# A minibinder for a putative Se/S carrier domain

The target is a putative Se/S carrier protein-like domain-containing protein from Eubacteriales, and the sequence used may be just one domain of it. Its binding site spans a helix, neighbouring strands and their loops.

Target sequence: MKNYILFPSYNEGLRLSSLLNEEGIKHTIAPTPRQLSTCCGMSIIYKDEDEDKIKKIVEDYKIGVIGFYTV

Starting minibinder: PSMPVSKIRRLLDELKQAVKNQDFKEFMRILQEILDEIKKNGLADVLKKGVLMMMEFAESVMAEIGDEDEAWEYLSNTTQAFYDFMMEELPKEQ

Folding the sequences together gives this model.
Amino acid sequence: MKNYILFPSYNEGLRLSSLLNEEGIKHTIAPTPRQLSTCCGMSIIYKDEDEDKIKKIVEDYKIGVIGFYTV
Amino acid sequence: PSMPVSKIRRLLDELKQAVKNQDFKEFMRILQEILDEIKKNGLADVLKKGVLMMMEFAESVMAEIGDEDEAWEYLSNTTQAFYDFMMEELPKEQ
């Protein structure tokens, strides 16, 4: 099981990844699993323990995300 | 457009060609050359970060996707998104 964040554009993914780097939150830029039907094949993988922190960053900075998915 | 922007635009076209050729070594070499041009000419930080993210994604695809054609499908689609991002963010002629 891996935790994915999907976003609608290259720019929104870049905004989030940049903020996670600034906060020292470990994450991976990875291909989106085929079962997650999206407009973008790129996603961010994150650790369970960081989910609440990441969701707060997304809310505070108004990052456009499609959603958070675990598969 | 200025000489650095024109060079980066040409390199972006070459990047798409590397995808068509399924040439990962050339793909990564071109990304590095774009990154070097951004740094050398002091272009916006968002451009540098965008190239670095594309490089990381490309390596993840090749590490995780065992089927070569499937891997290049991921890279082809994301390369188009990266191309569009770069063209939007590069300085425009006045």

The target's helix presents Tyr10 and Leu14, its strands Ile29, Pro31 and Met42, and its loops Arg34 and Cys39 through Gly41. The binder meets this surface mainly with helices 3 and 4.

All structures and binding outcomes here are computational estimates, and none has been measured. Each candidate mutates the incumbent, the best binder so far, and is compared with it.

## Arg34 and the margins of the site

Problem 1. What does Glu70Arg, in helix 4, do to the starting binder?

Solution. Predicted binding is far weaker. Glu70 forms a salt bridge with target Arg34, and with arginine in its place the complex cannot be modelled reliably. Repulsion between the positive charges is a likely cause. The starting design remains the incumbent.

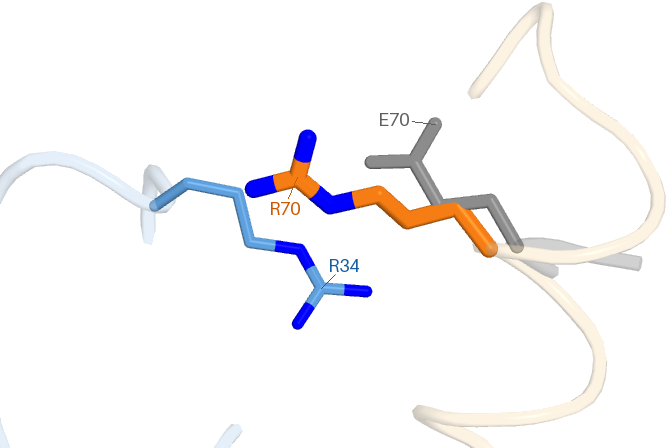
Glu70Arg is overlaid on the earlier pose near target Arg34, with the old side chain gray, the new one orange and the target's residues blue. In every panel, a dashed line is a polar contact in that particular model; a bond that most other predictions lack is treated as absent in the text.

Problem 2. How does Met54Tyr/Phe85Trp, spanning helices 3 and 4, fare?

Solution. It is a much poorer predicted binder and is dropped. Tyr54 keeps methionine's packing and backbone hydrogen bond with target Tyr10, while Trp85 adds Asn11 to phenylalanine's contacts with Tyr10 and Leu14. However, binder Glu73 and Tyr74 lose target Arg34, and binder Ala81 loses Tyr10. The larger rings may shift helix 4, though neither can be blamed individually.

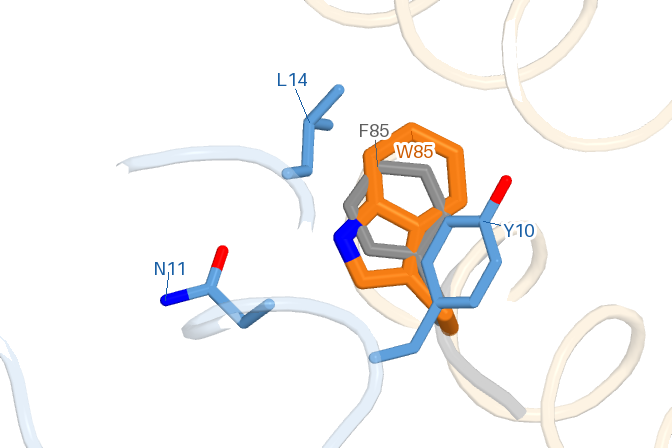
Phe85Trp is shown with target Tyr10, Asn11 and Leu14.

Problem 3. What follows from Glu56Tyr/Glu70Asp, in helices 3 and 4?

Solution. The pair is expected to hurt and is not kept. Glu56 lies against target Ile29 and hydrogen-bonds to its backbone, whereas Tyr56 finds no lasting partner. Asp70 preserves the salt bridge to target Arg34, making position 56 the likelier culprit.

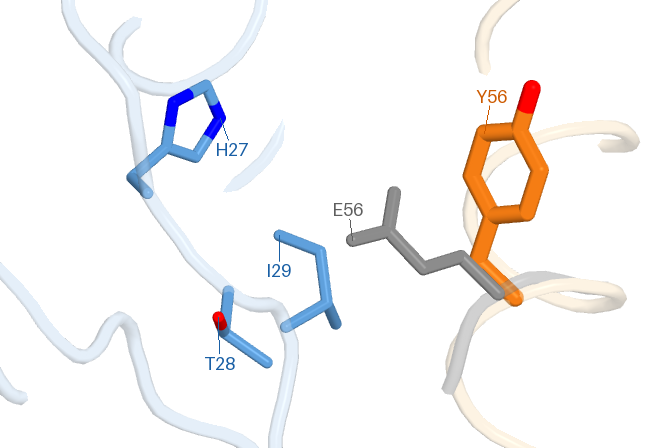
Glu56Tyr appears beside target His27, Thr28 and Ile29.

Problem 4. What is the effect of Asn77Gln/Pro91Ala, both in helix 4?

Solution. Predicted binding is stronger, and this candidate becomes the incumbent. Asn77 has no consistent target contact, but glutamine, longer by a methylene, hydrogen-bonds to the backbone of target Cys39 and rests against Cys40. Binder Thr78 also gains contact with target Tyr10. Position 91 stays off the interface, yet replacing proline may steady the helix, so either mutation could contribute.

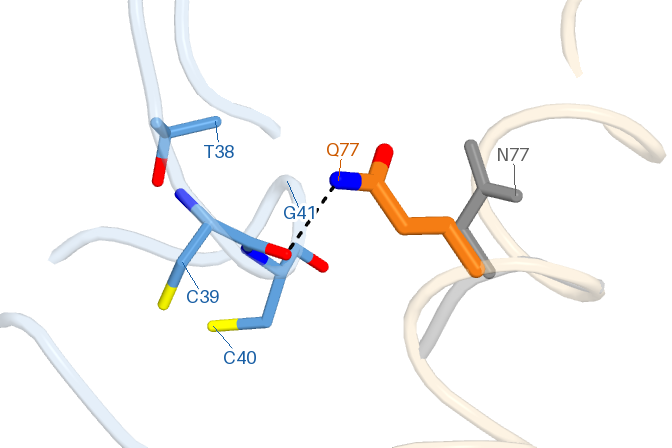
Asn77Gln is shown with target Thr38, Cys39, Cys40 and Gly41.

## The hydrophobic centre around Ile29 and Met42

Problem 5. How does Met53Phe/Phe57His, on successive turns of helix 3, compare?

Solution. It is predicted to be very damaging and is rejected. Phe53 retains methionine's contacts with target Tyr10, Gly13, Leu14, Ile29 and Met42, and adds Ser17. His57 keeps Ile29 and Met42 but gives up phenylalanine's hold on Ala30, Pro31 and Gly41. Binder Glu56 also loses its hydrogen bond. A smaller, more polar ring probably covers this nonpolar patch less well.

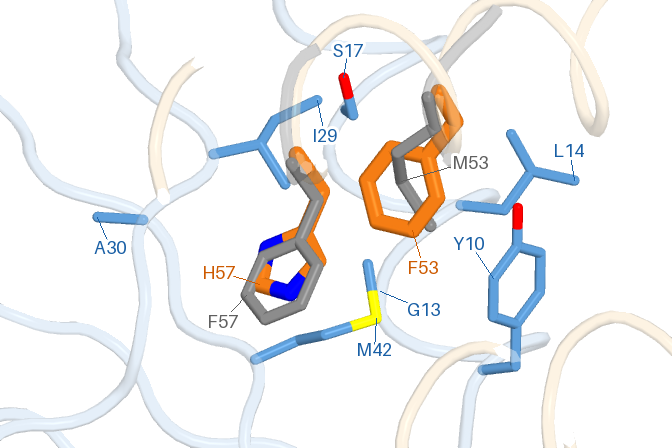
Met53Phe/Phe57His is shown among target Tyr10, Leu14, Ser17, Ile29 and Met42.

Problem 6. What happens with Glu56Ile/Phe57Ala, adjacent in helix 3?

Solution. Predicted binding weakens sharply, so the incumbent stands. Ile56 still touches target Ile29 but has no polar group to bond with its backbone. Ala57 only grazes Ile29 and Met42, presumably leaving a hollow where the ring sat.

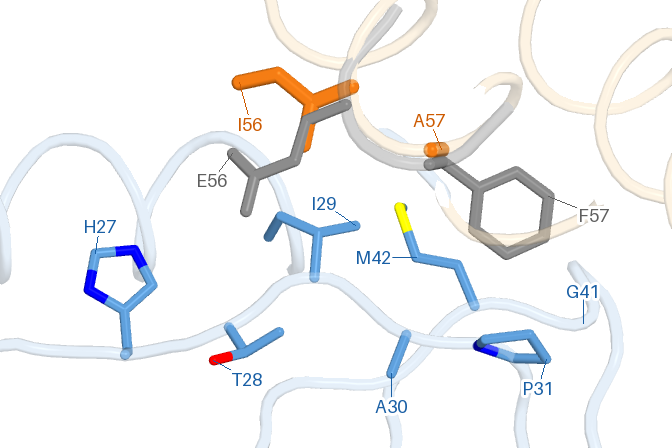
Glu56Ile/Phe57Ala faces target Ile29, Ala30, Pro31 and Met42.

Problem 7. What does Phe57Trp/Tyr74Trp, in helices 3 and 4, achieve?

Solution. This is a far poorer predicted binder and is discarded. Trp57 gains a hydrogen bond to the backbone of target Gly41 but loses Pro31. Tyr74 lies against target Pro31, Arg34 and Gly41 and bonds to the Thr32 backbone, whereas Trp74 touches only Cys40 and Gly41. Both rings thus leave Pro31, suggesting that the added bulk fits badly.

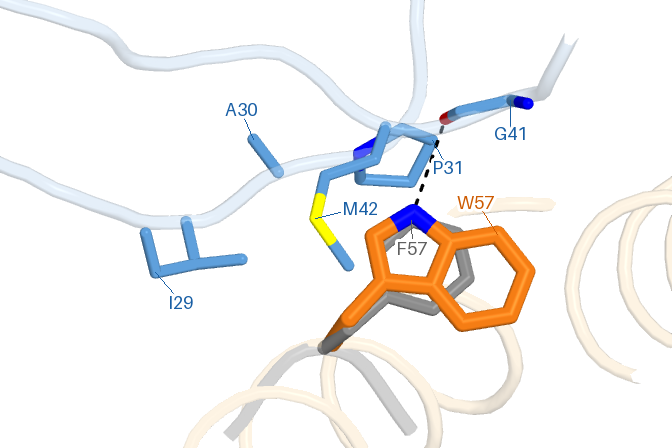
Phe57Trp is shown with target Ile29, Ala30, Pro31, Gly41 and Met42.

Problem 8. How does Met53Trp/Phe57Val, in helix 3, perform?

Solution. It is expected to hurt greatly and is set aside. Trp53 keeps methionine's contacts and adds a hydrogen bond to target Ser17, but Val57 reaches only Ile29 and Met42. The binder also loses Glu56's hydrogen bond and Glu73's salt bridge. Extra bulk at 53 apparently cannot make up for a smaller residue at 57.

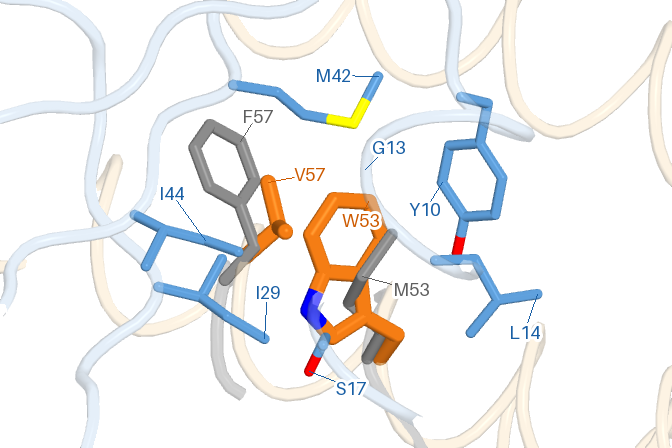
Met53Trp/Phe57Val appears with target Tyr10, Leu14, Ser17, Ile29 and Met42.

## Helix 3 toward Tyr10

Problem 9. What does Leu47Ile, early in helix 3, do?

Solution. It is predicted to be advantageous and joins Asn77Gln/Pro91Ala in the incumbent. Neither leucine nor isoleucine holds a contact with the target, and binder Gln77 even stops touching target Cys40. The contacts do not explain the gain, which might come from packing within the binder.

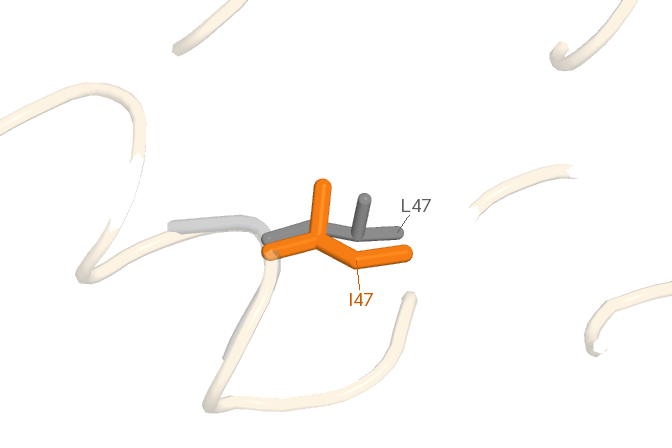
Leu47Ile is shown with no target residue near enough to draw.

Problem 10. What is the result of Met54Phe, further along helix 3?

Solution. Predicted binding is much weaker, and methionine stays. The backbone hydrogen bond to target Tyr10 survives, but the packing against it disappears. Tyrosine at 54 keeps that packing in candidate 2 and still belongs to a much poorer predicted binder. Flexible methionine may simply fit here better than either rigid ring.

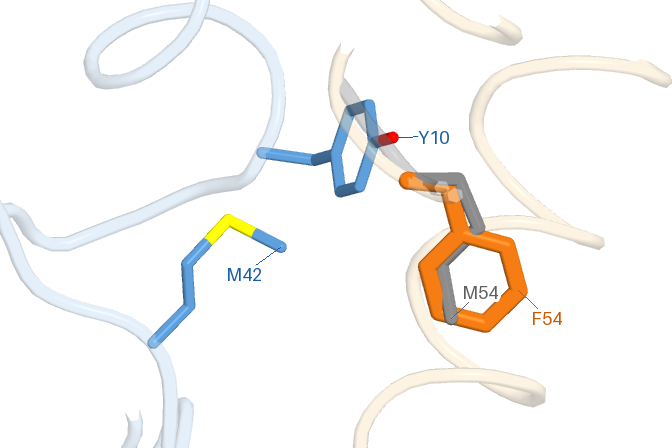
Met54Phe is shown beside target Tyr10 and Met42.

## The loops and the rim near Pro31

Problem 11. How does Glu73Tyr/Gln77Leu, in helix 4, fare?

Solution. The pair is predicted to be highly damaging and is dropped. Tyr73 gives up the salt bridge to target Arg34 without finding another partner. Leu77 touches target Gly41 but cannot make glutamine's hydrogen bond to Cys39. Binder Thr78 gains hydrogen bonds to target Cys40, which seem not to offset these losses and that of binder Glu56's bond to target Ile29.

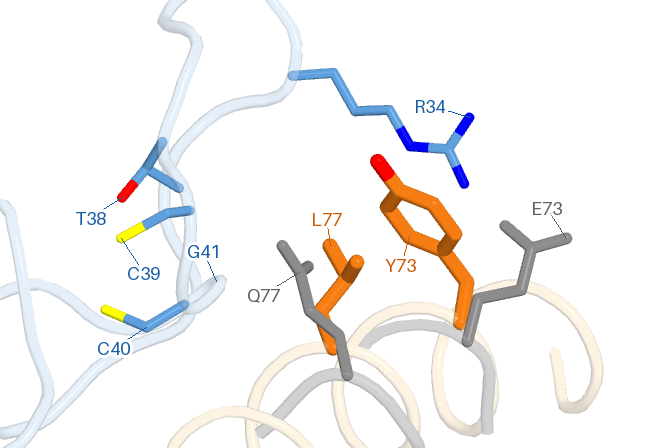
Glu73Tyr/Gln77Leu is shown with target Arg34, Cys39, Cys40 and Gly41.

Problem 12. What about Glu73Leu alone?

Solution. It is a poorer predicted binder and is not retained. Leucine loses the salt bridge to target Arg34 and makes no lasting contact, while neighbouring binder Tyr74 also parts from Arg34. This single mutation supports the inference that position 73 benefits from a negative charge.

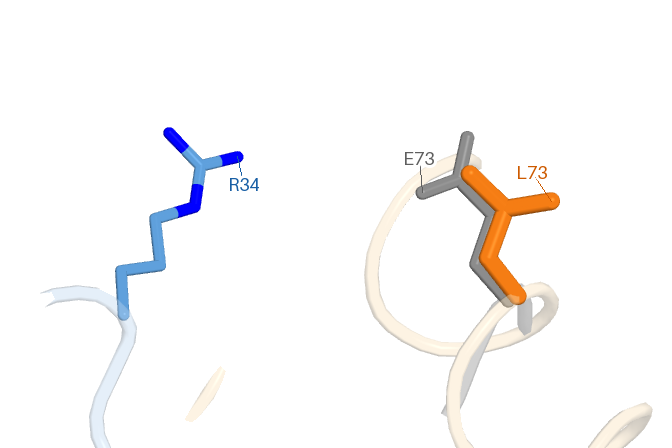
Glu73Leu appears next to target Arg34.

Problem 13. What does Val61Thr/Glu64Lys, at the end of helix 3, do?

Solution. Predicted binding is weaker, leaving the incumbent in place. Thr61 touches target Pro31 as valine does, but brings a hydroxyl to a nonpolar contact. Glu64 also rests on Pro31 in the incumbent, whereas Lys64 moves to Ala30 and approaches target Lys2. Charge repulsion, added polarity or both could be responsible.

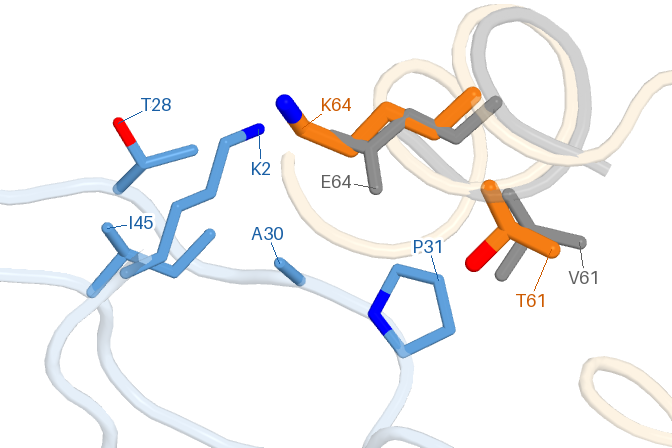
Val61Thr/Glu64Lys is shown with target Lys2, Ala30 and Pro31.

## Across the face from Tyr10 to Pro31

Problem 14. What is the effect of Thr78Phe/Ala81Met, in helix 4?

Solution. It is expected to hurt badly and is rejected. Both original residues lie against target Tyr10. Their replacements keep that contact, with Phe78 also reaching Met42 and Met81 reaching Ser9. The contacts offer no clear explanation, though larger side chains may crowd a close fit.

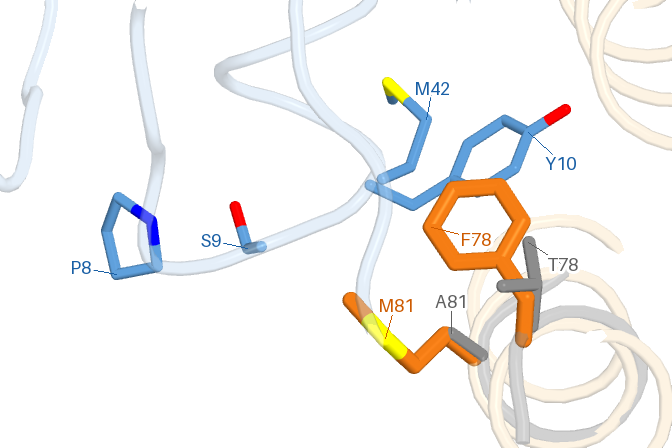
Thr78Phe/Ala81Met is shown with target Pro8, Ser9, Tyr10 and Met42.

Problem 15. How does Lys49Met/Glu56Trp, in helix 3, compare?

Solution. This poorer predicted binder is not carried forward. Lysine and methionine at 49 both only skim the target helix near Leu14 and Ser18. Trp56 spreads over target His27, Thr28 and Ile29 but forfeits glutamate's hydrogen bond, and binder Ala81 loses target Tyr10. Broader packing seems an inadequate substitute for the polar contact.

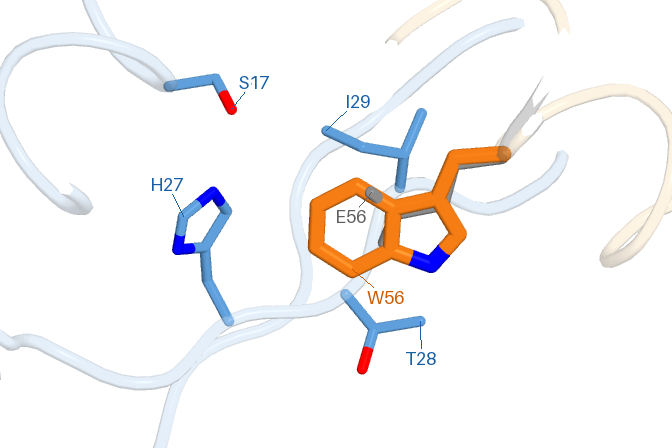
Glu56Trp appears with target Ser17, His27, Thr28 and Ile29.

Problem 16. What follows from Phe57Leu/Phe82Met, in helices 3 and 4?

Solution. Predicted binding falls steeply, and both phenylalanines stay. Leu57 keeps most of the ring's contacts but misses target Gly41, while Met82 still meets target Tyr10. Binder Glu64 loses target Pro31, and binder Glu73 loses its salt bridge. Flat rings may seat the helices better, although the two effects cannot be separated.

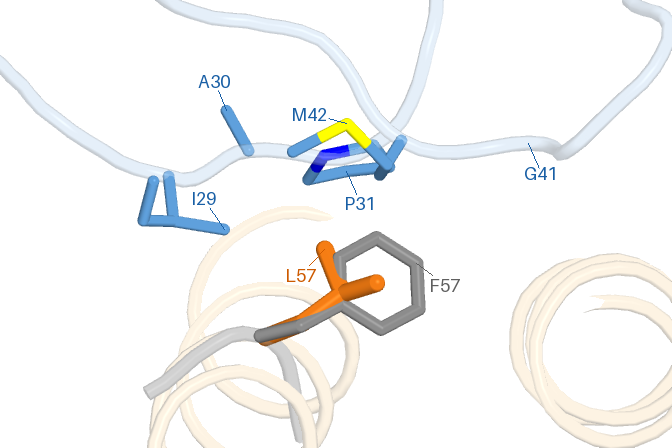
Phe57Leu is shown with target Ile29, Ala30, Pro31, Gly41 and Met42.

Problem 17. What happens with Gly50Val/Glu56Leu, in helix 3?

Solution. The pair is predicted to be severely damaging and is discarded. No trustworthy bound arrangement emerges. In the incumbent, Gly50's backbone hydrogen-bonds to target Tyr10, and branched valine may obstruct that close approach. Leu56 also cannot reproduce glutamate's bond to target Ile29.

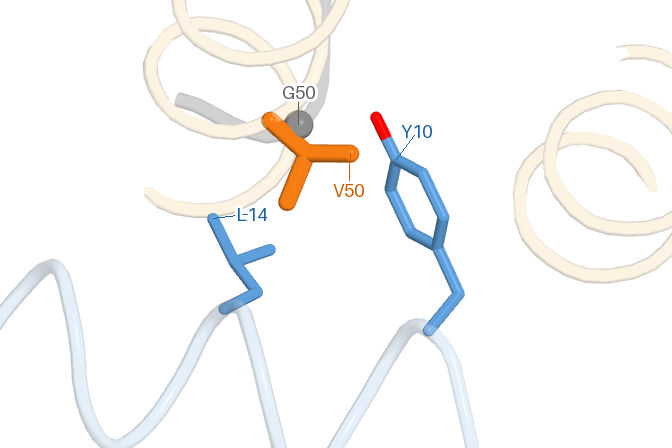
Gly50Val is overlaid on the earlier pose beside target Tyr10 and Leu14.

Problem 18. How does Glu64Arg/Tyr74Phe, in helices 3 and 4, perform?

Solution. Predicted binding is weaker, and the incumbent holds. Arg64 stays on target Pro31 but, like lysine, brings positive charge near target Lys2. Phe74 still packs around Pro31, yet loses Arg34 and lacks the hydroxyl for bonding to the Thr32 backbone. Binder Glu56's hydrogen bond goes too. Either mutation could contribute.

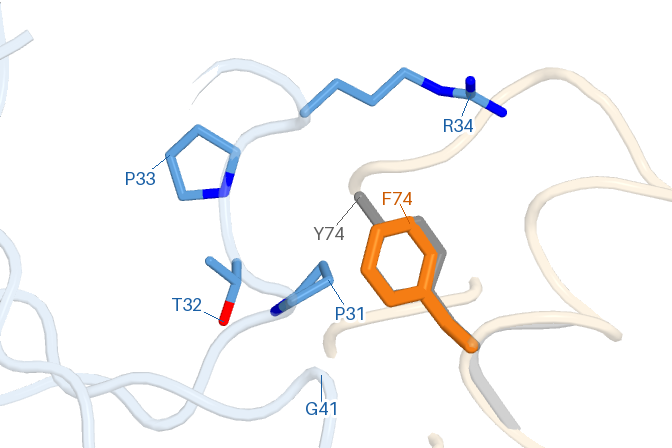
Tyr74Phe is shown with target Pro31, Thr32, Pro33, Arg34 and Gly41.

## What this target wants

The best design overall carries Leu47Ile/Asn77Gln/Pro91Ala. It is a better predicted binder than the start, with a confidently modelled interface.

Final minibinder: PSMPVSKIRRLLDELKQAVKNQDFKEFMRILQEILDEIKKNGLADVIKKGVLMMMEFAESVMAEIGDEDEAWEYLSQTTQAFYDFMMEELAKEQ

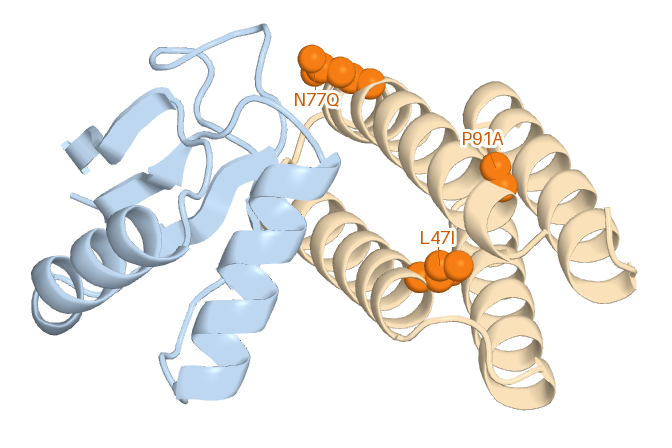
The final complex shows the target in pale blue, the binder in pale orange and the side chains that differ from the start as orange spheres.

The predictions favor a closely fitted hydrophobic centre. Binder Met53 and Phe57 cover target Ile29 and Met42, and binder Val61 and Ile65 rest on target Pro31. Every replacement of Phe57 comes with a large predicted loss, although always alongside another mutation. Around target Tyr10, the preferred binder residues are glycine at 50, flexible methionine at 54, small side chains at 78 and 81, and phenylalanines at 82 and 85.

At the rim, the predictions favor polar groups that reach the target's backbone: binder Glu56 and Ser60 to Ile29, Tyr74 to Thr32, and Gln77 to Cys39. They also favor acids at binder positions 70 and 73 near target Arg34, though only Glu73 forms a salt bridge in the final model. Away from the interface, isoleucine is preferred at 47.

They argue against positive charge near target Arg34 or Lys2, against trading the rim's hydrogen bonds for hydrophobic bulk, and against enlarging side chains around Tyr10 merely to touch more of the target.